Mutations in a minibinder against a bacterial TIGR00725 family protein

The target is a bacterial TIGR00725 family protein, with this sequence: MKKKIIAVIGGSIVDKDIYDAAYQAGSIIAKKGYILVCGGLSGVMEAAAKGAYEHGGITIGILPGTDPKDANPFISIPIVTGMSTARNAIIARTCDIAIVINGKYGTLTEIAYCLDFGKKVFGYKTHKVKGIIRITDISELEKYL

The starting binder has this sequence: MTLRELAKKPEFTEDEVVYLLKAYARVDLALFANPGDPDIRELYDLLKEAFQRHFPDEPGFFQ

Co-folded model of the target and the binder:
């Protein structure tokens, strides 16, 4: 009875379309009974955490700093690290599957760790990198997760 | 070809991009463990420059 831990990766600044996609992804994760893990901050991380939290899911935020109050309001379990970007190694090692939603150069660090650790990565409107399974509609996660 | 030589190429194949990304993750973690090491920092900067060339979106700082 292993619960899956799903990482949601994405940028801190998002438009409404990307926000809604991240929220939908978080909702799907929670409805499947899975645990959401993310960087715990704003943008995609916050939208996905909100979608999961509002649908009864457990939301883990692996924070780059040392203050748990830096977590967005929808993180139920904030974990501080003080590791800056290196905390992404924790996210990538912890998750069973990662979902990248949009994202700019900054999300490459998380993608890099996930690929290095051999994790399955789904990408929605993000960088074209070999090994990422591209999806065009977040609802596709219903069948992949 | 060494990692340094590869990272200096003007263009990358899909396989080379994946290889460089995996190397970047390892270098990022090594820099965290050794923040004052000039050789690790130089390699980190070289990889960032390579990704700026390949991914023309605005480079983000660490989250």

All structures and outcomes here are computed predictions, not measurements.

1. Q: How does histidine in place of the binder's Asp28 alter the way it recognises the target? A: Predicted recognition improves. Asp28, in helix 2, hydrogen-bonds to target Thr85 and Tyr113 and rests against that tyrosine. Histidine keeps these interactions and also fits against target Thr85, Ala86 and Thr109, so its ring probably fills the site better while remaining polar. This variant becomes the template, the best design so far, on which new mutations are made and judged.

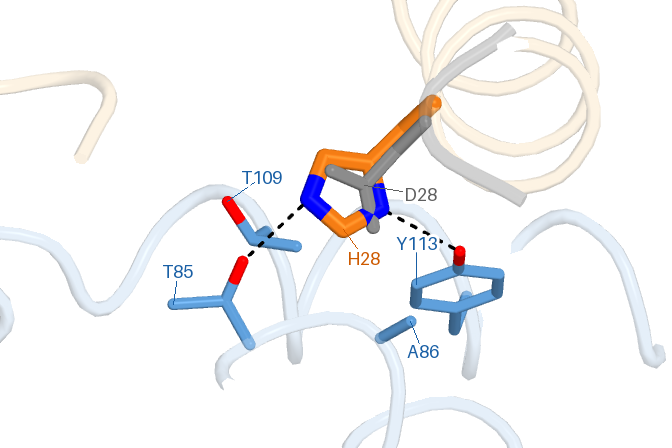
Histidine (orange) in place of binder Asp28 (gray), with target Thr85, Ala86, Thr109 and Tyr113 in blue. Dashes in these pictures mark polar contacts in a single prediction; a bond that most other predictions lack is treated as absent in the text.

2. Q: Does the variant with serine in place of Phe55 lose affinity for the target? A: Yes, predicted affinity is lost. Phe55 lies in a binder loop and leans on target His127, whereas serine makes no lasting contact. A small polar side chain probably cannot cover the surface that the ring does. The template keeps Phe55.

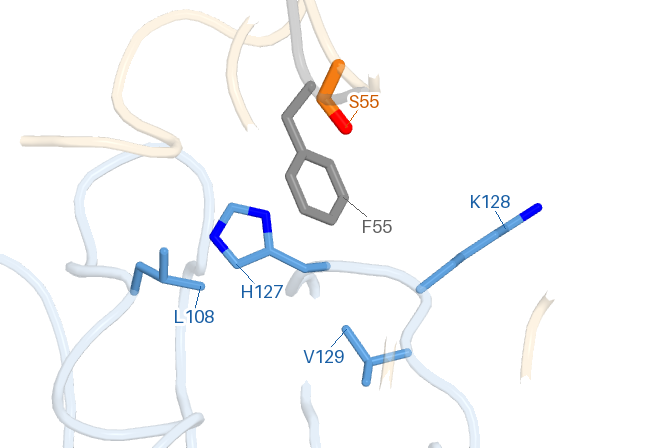
Serine in place of binder Phe55, with target Leu108, His127, Lys128 and Val129.

3. Q: Can you tell me whether methionine in place of Glu14, with arginine in place of Lys22, improves or worsens binding? A: The pair greatly worsens predicted binding. In the template's helix 2, Glu14 touches target Lys130, and Lys22 lies against target Leu115 and Asp116. The variant cannot be placed reliably, so its contacts are unknown. Losing an acid beside a lysine may matter, but either mutation could be responsible.

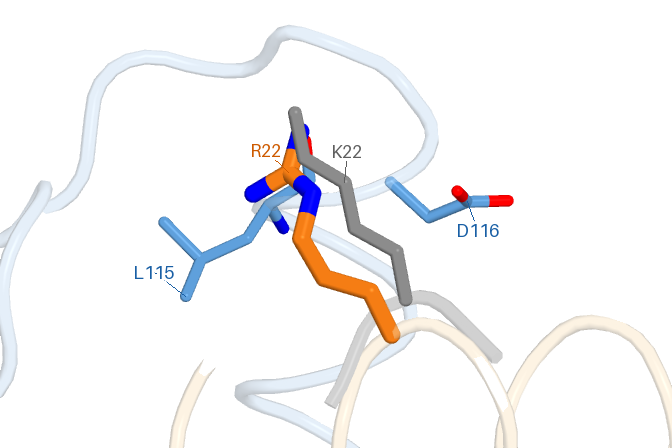
Arginine in place of binder Lys22, with target Leu115 and Asp116.

4. Q: Do serine in place of Lys22 and tyrosine in place of His28 make this binder stickier? A: No, it is predicted to be far less sticky, and its position on the target becomes uncertain. Serine may be too short to reach target Leu115 and Asp116, while tyrosine may crowd the space histidine occupies by target Thr85 and Tyr113. The two effects cannot be separated.

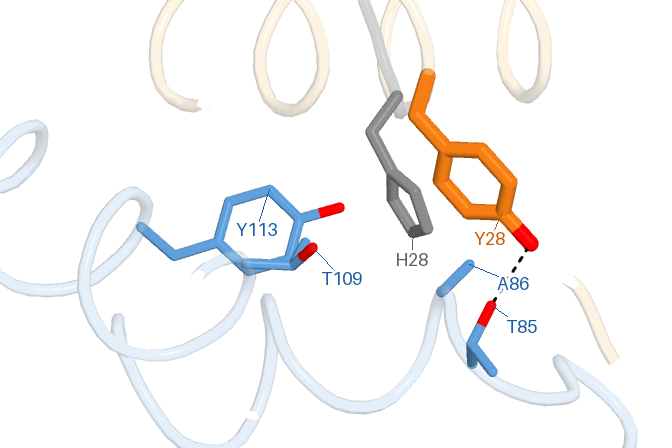
Tyrosine in place of binder His28, with target Thr85, Ala86, Thr109 and Tyr113.

5. Q: Is asparagine in place of Arg26, with glutamate in place of Phe32, a gain-of-affinity change? A: No, it sharply reduces predicted affinity. On the template's helix 2, Arg26 forms a salt bridge with target Asp116, and Phe32 covers target Met83 and Ala86. No dependable complex emerges for the variant. Neutral asparagine cannot form a salt bridge and glutamate is ill suited to a nonpolar patch, so both may contribute.

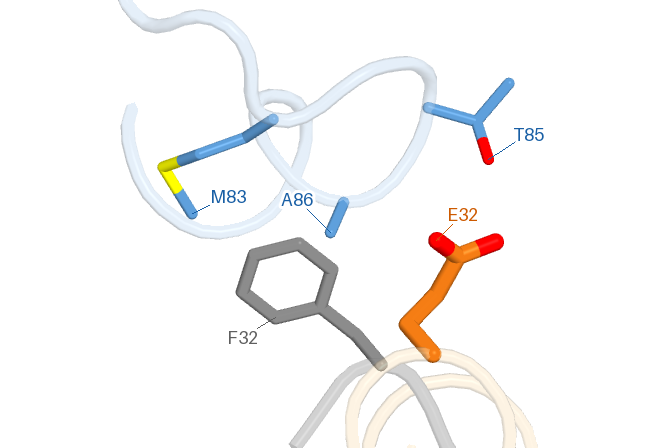
Glutamate in place of binder Phe32, with target Met83, Thr85 and Ala86.

6. Q: With phenylalanine in place of Leu29 and glutamine in place of Lys48, is binding tightened or loosened? A: Tightened, by the look of the prediction. Leu29, in helix 2, touches target Tyr113 and shares a backbone hydrogen bond with it. Phenylalanine preserves both interactions and extends to target Ala86 and Ala89. Binder position 48, in helix 3, has no consistent contact before or after. Wider nonpolar coverage is the likelier cause, though neither mutation is tested alone. Both enter the template.

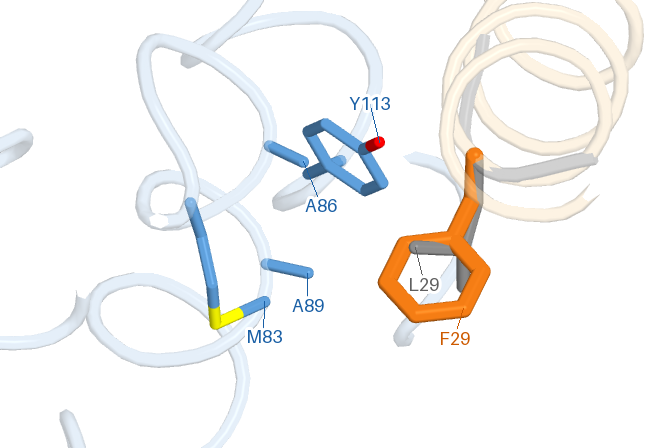
Phenylalanine in place of binder Leu29, with target Met83, Ala86, Ala89 and Tyr113.

7. Q: How does glutamate in place of Val18 alter the way the binder recognises the target? A: Predicted recognition is essentially unchanged. Either side chain reaches from helix 2 to target Lys130, and in the variant binder Asp15 also gains contact with that lysine. The glutamate forms no salt bridge, which may be why its charge brings no clear benefit. Val18 stays.

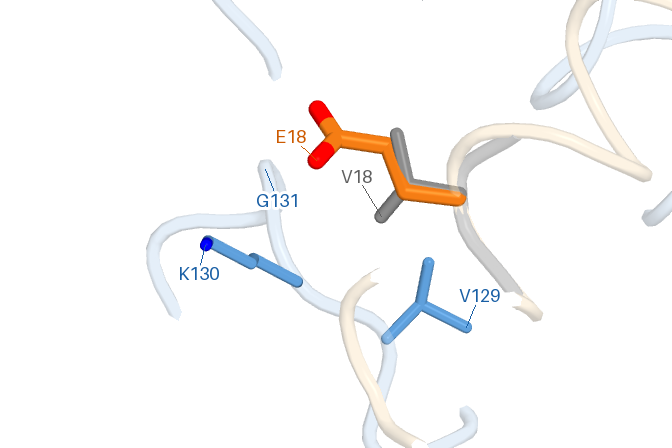
Glutamate in place of binder Val18, with target Val129, Lys130 and Gly131.

8. Q: Does the variant with valine in place of Ala25 and tyrosine in place of Phe62 lose affinity? A: Yes, much of the predicted affinity is lost. Ala25, in helix 2, nestles against target Ala112, Tyr113 and Asp116, while the binder's loop residue Phe62 has no stable contact. The variant finds no convincing placement. Branched valine plausibly overfills a space suited to a methyl group, although the tyrosine could play a part.

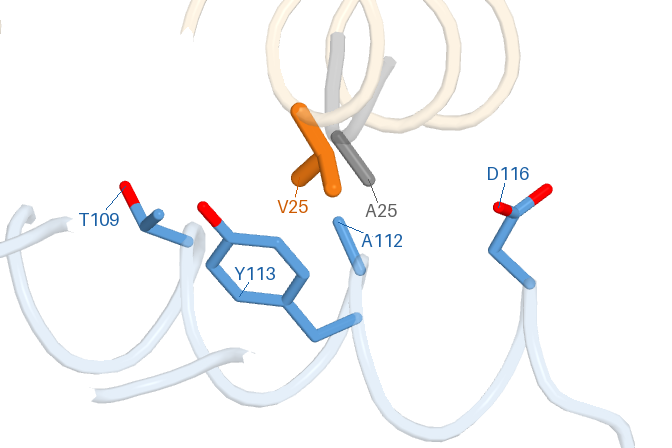
Valine in place of binder Ala25, with target Thr109, Ala112, Tyr113 and Asp116.

9. Q: Can you tell me whether phenylalanine in place of His28 improves or worsens binding? A: It severely worsens predicted binding and leaves the bound arrangement in doubt. Phenylalanine is aromatic like histidine, but it is larger and has no ring nitrogens to hydrogen-bond with target Thr85 and Tyr113. This single mutation suggests that the site needs polarity, compactness or both.

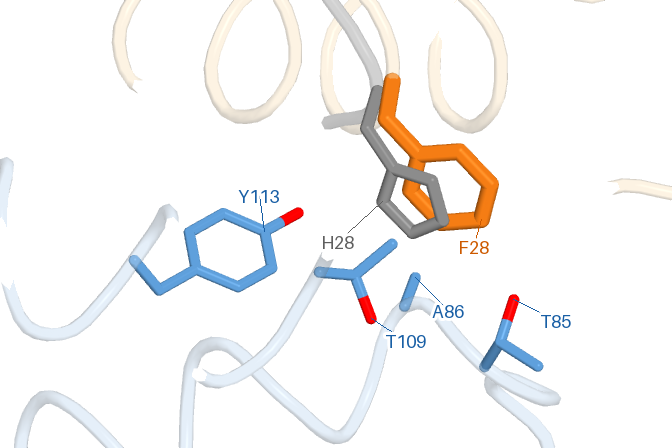
Phenylalanine in place of binder His28, with target Thr85, Ala86, Thr109 and Tyr113.

10. Q: Do glutamine in place of Glu14 and phenylalanine in place of Leu21 make this binder stickier? A: No, it is modelled as far less sticky. In the template, Glu14 meets target Lys130, and Leu21, also in helix 2, tucks against target Ala112 and Val129. The variant's contacts cannot be assigned. A rigid ring may fit poorly where leucine sits, or the lost charge may matter.

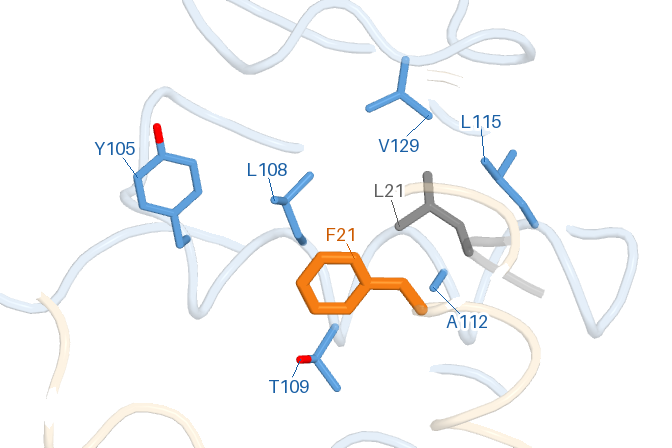
Phenylalanine in place of binder Leu21, with target Leu108, Ala112, Leu115 and Val129 among the residues drawn.

11. Q: Is leucine in place of Lys22, with alanine in place of Phe29, a gain-of-affinity change? A: No, predicted affinity falls steeply. Leucine still touches target Leu115 and Asp116, though without a positive charge to complement the aspartate. Alanine retains the backbone hydrogen bond to target Tyr113 but gives up the ring's packing against Ala86, Ala89 and Tyr113. That loss is a likely contributor, and a new contact between binder Phe62 and target Tyr105 does not rescue the variant.

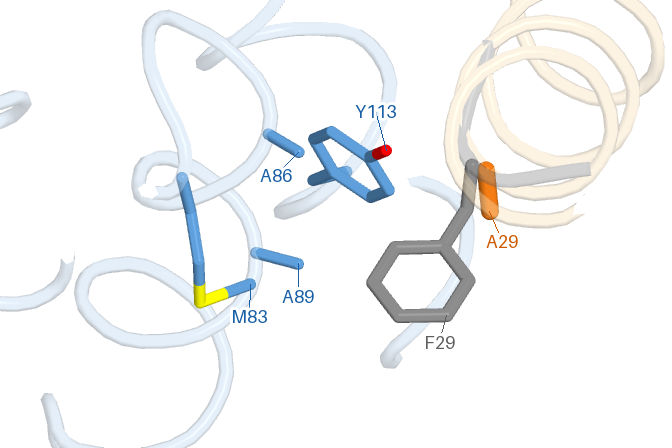
Alanine in place of binder Phe29, with target Met83, Ala86, Ala89 and Tyr113.

12. Q: With tryptophan in place of His28, is binding tightened or loosened? A: Greatly loosened, according to the prediction. Histidine fits among target Thr85, Ala86, Thr109 and Tyr113, whereas the variant has no well-defined binding mode. Tryptophan can donate a hydrogen bond, but its double ring is probably too bulky here. Like tyrosine and phenylalanine, it is larger than the histidine it replaces.

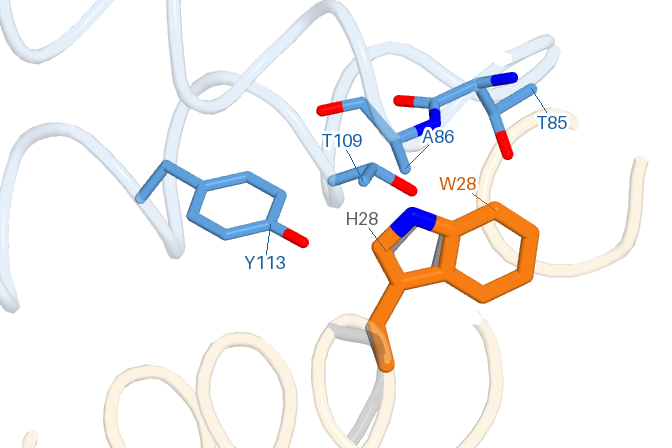
Tryptophan in place of binder His28, laid onto the template's pose, with target Thr85, Ala86, Thr109 and Tyr113.

13. Q: How do phenylalanine in place of Ala25 and glutamine in place of Glu58 alter recognition of the target? A: Predicted recognition worsens drastically, and no trustworthy complex results. Ala25 sits close against target Ala112, Tyr113 and Asp116, where a phenyl ring would probably wedge the helices apart. The template's loop residue Glu58 touches and hydrogen-bonds to target His127, so changing it may add to the loss.

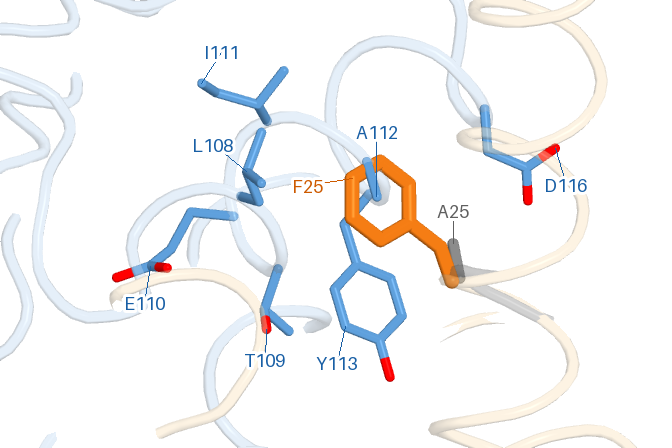
Phenylalanine in place of binder Ala25, laid onto the template's pose, with target residues including Thr109, Ala112, Tyr113 and Asp116.

14. Q: Does the variant with alanine in place of Leu21 and methionine in place of Phe55 lose affinity? A: Yes, the predicted loss is large. In the template, Leu21 contacts target Ala112 and Val129, and Phe55 contacts target Leu108, His127 and Val129. Shortening one and removing the other's ring probably thins a shared hydrophobic patch, but the variant's placement is too uncertain to confirm this.

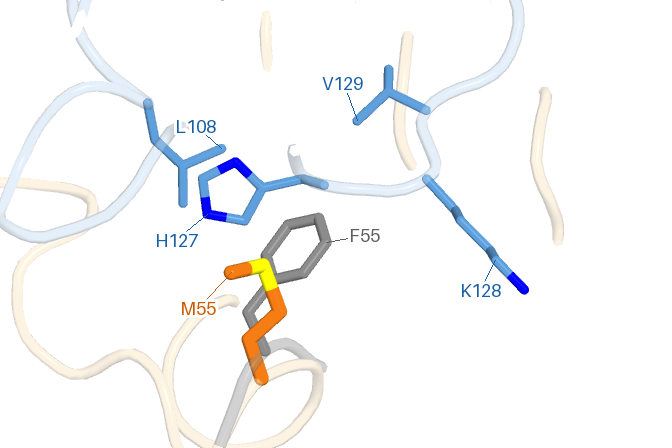
Methionine in place of binder Phe55, laid onto the template's pose, with target Leu108, His127, Lys128 and Val129.

15. Q: Can you tell me whether glutamate in place of Tyr19, with leucine in place of Phe62, improves or worsens binding? A: The pair improves predicted binding. Neither binder position, 19 in helix 2 or 62 in a loop, touches the target consistently before or after, so the contacts do not explain the gain. Both mutations join the template.

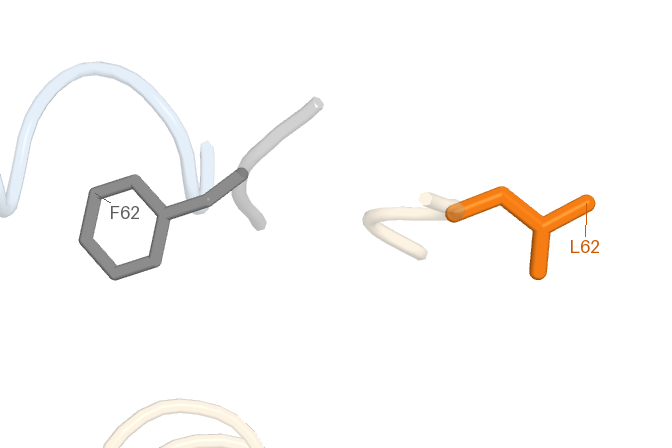
Leucine in place of binder Phe62, with the old binder laid onto the new pose and no target residue near enough to draw.

16. Q: Do leucine in place of Phe29 and leucine in place of Glu58 make this binder stickier? A: No, it is predicted to be less sticky. Binder Leu29 keeps the packing and backbone hydrogen bond with target Tyr113 but loses Ala86 and Ala89. Binder Leu58 settles against target Lys104, Tyr105 and His127, where glutamate only grazes His127. These added loop contacts seem not to make up for the missing ring, so the template is retained.

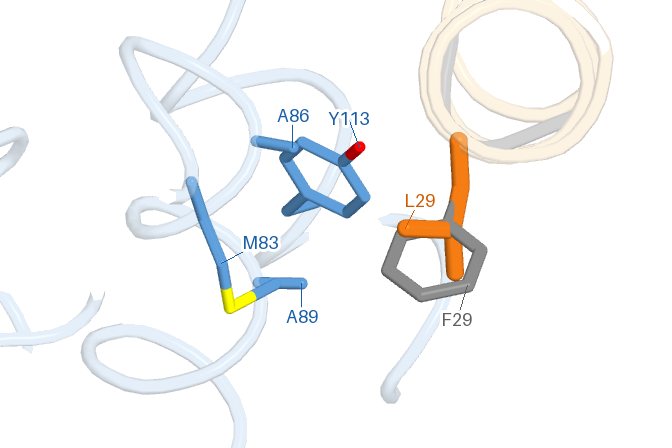
Leucine in place of binder Phe29, with target Met83, Ala86, Ala89 and Tyr113.

17. Q: Is valine in place of Gln52 a gain-of-affinity substitution? A: No, predicted affinity is about the same. Gln52, in the binder's helix 3, only brushes target Tyr105, and valine makes no persistent contact. So marginal an interaction apparently contributes little. The template keeps Gln52.

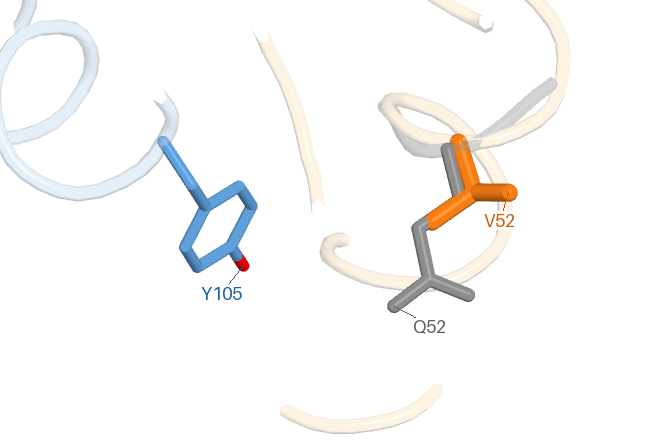
Valine in place of binder Gln52, with target Tyr105.

18. Q: With proline in place of Leu21 and arginine in place of Glu58, is binding tightened or loosened? A: Much loosened, as modelled. In this template Leu21 lies against target Ala112, Leu115 and Val129, while Glu58 hardly reaches target His127. The variant cannot be positioned with any certainty. Proline lacks the backbone NH that a helix relies on, so it may distort helix 2 as well as sacrifice packing, though arginine's share is unknown.

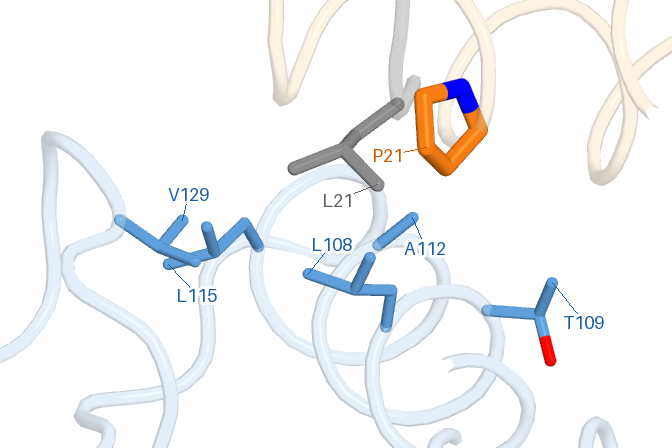
Proline in place of binder Leu21, with target Leu108, Thr109, Ala112, Leu115 and Val129.

19. Q: How do isoleucine in place of Ala25 and asparagine in place of Phe51 alter recognition of the target? A: Predicted recognition becomes far worse, with no reliable bound structure. Isoleucine probably crowds target Ala112, Tyr113 and Asp116, while asparagine removes the helix 3 ring that meets target Tyr105. Valine, phenylalanine and isoleucine at binder position 25 all accompany large losses, which suggests a size limit, although each comes with a second mutation.

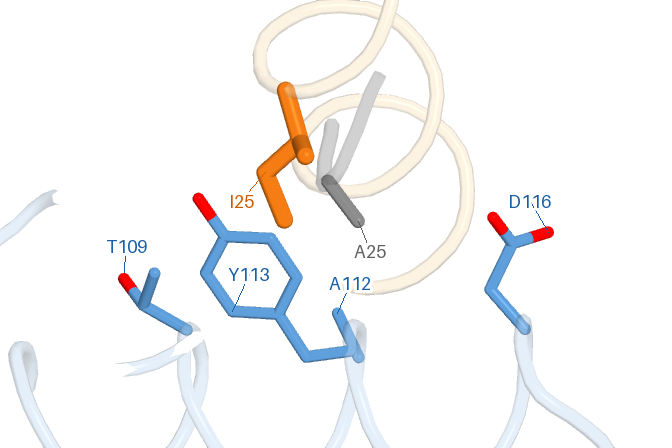
Isoleucine in place of binder Ala25, with target Thr109, Ala112, Tyr113 and Asp116.

The best design overall is variant 15, which is predicted to bind far better than the starting binder. It carries glutamate in place of Tyr19, histidine in place of Asp28, phenylalanine in place of Leu29, glutamine in place of Lys48 and leucine in place of Phe62.

Its sequence is: MTLRELAKKPEFTEDEVVELLKAYARVHFALFANPGDPDIRELYDLLQEAFQRHFPDEPGFLQ

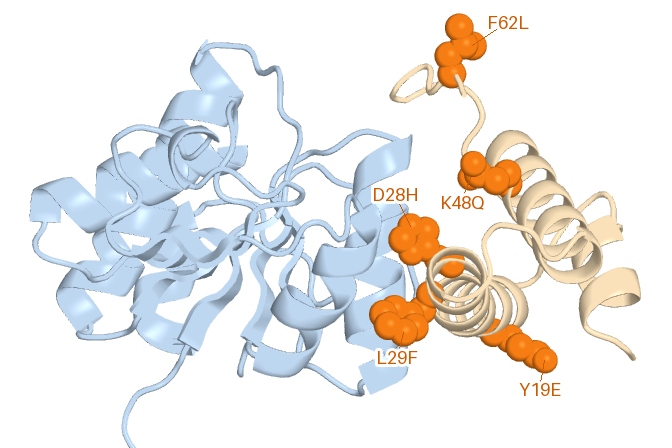
The whole final complex, with the target pale blue, the binder pale orange and side chains that differ from the start as orange spheres.

The predictions favor a binder whose helix 2 lies closely along the target helix bearing Thr109, Ala112, Tyr113 and Asp116. At the centre, they prefer a tiny alanine at binder position 25, a compact histidine at 28 that hydrogen-bonds to target Thr85 and Tyr113, and a phenylalanine at 29 that spans target Ala86, Ala89 and Tyr113.

Around this core, the favored design keeps hydrophobic side chains: binder Leu21 on target Ala112, Leu115 and Val129, Phe32 on target Met83 and Ala86, Phe51 on target Tyr105, and Phe55 on target Leu108, His127 and Val129. It also matches charges, with binder Lys22 and Arg26 by target Asp116, and binder Glu14 and Asp15 by target Lys130. Among these preferences, only those at 28 and 55 rest on single mutations. Binder positions 18 and 52 tolerate the changes tried.

The predictions argue against larger side chains at binder position 25, rings bigger than histidine at 28, and trimming the aromatic residues at 29 and 55. With less certainty about the individual causes, they also discourage replacing Leu21, making 32 or 51 polar, and removing the charges at 14, 22 and 26.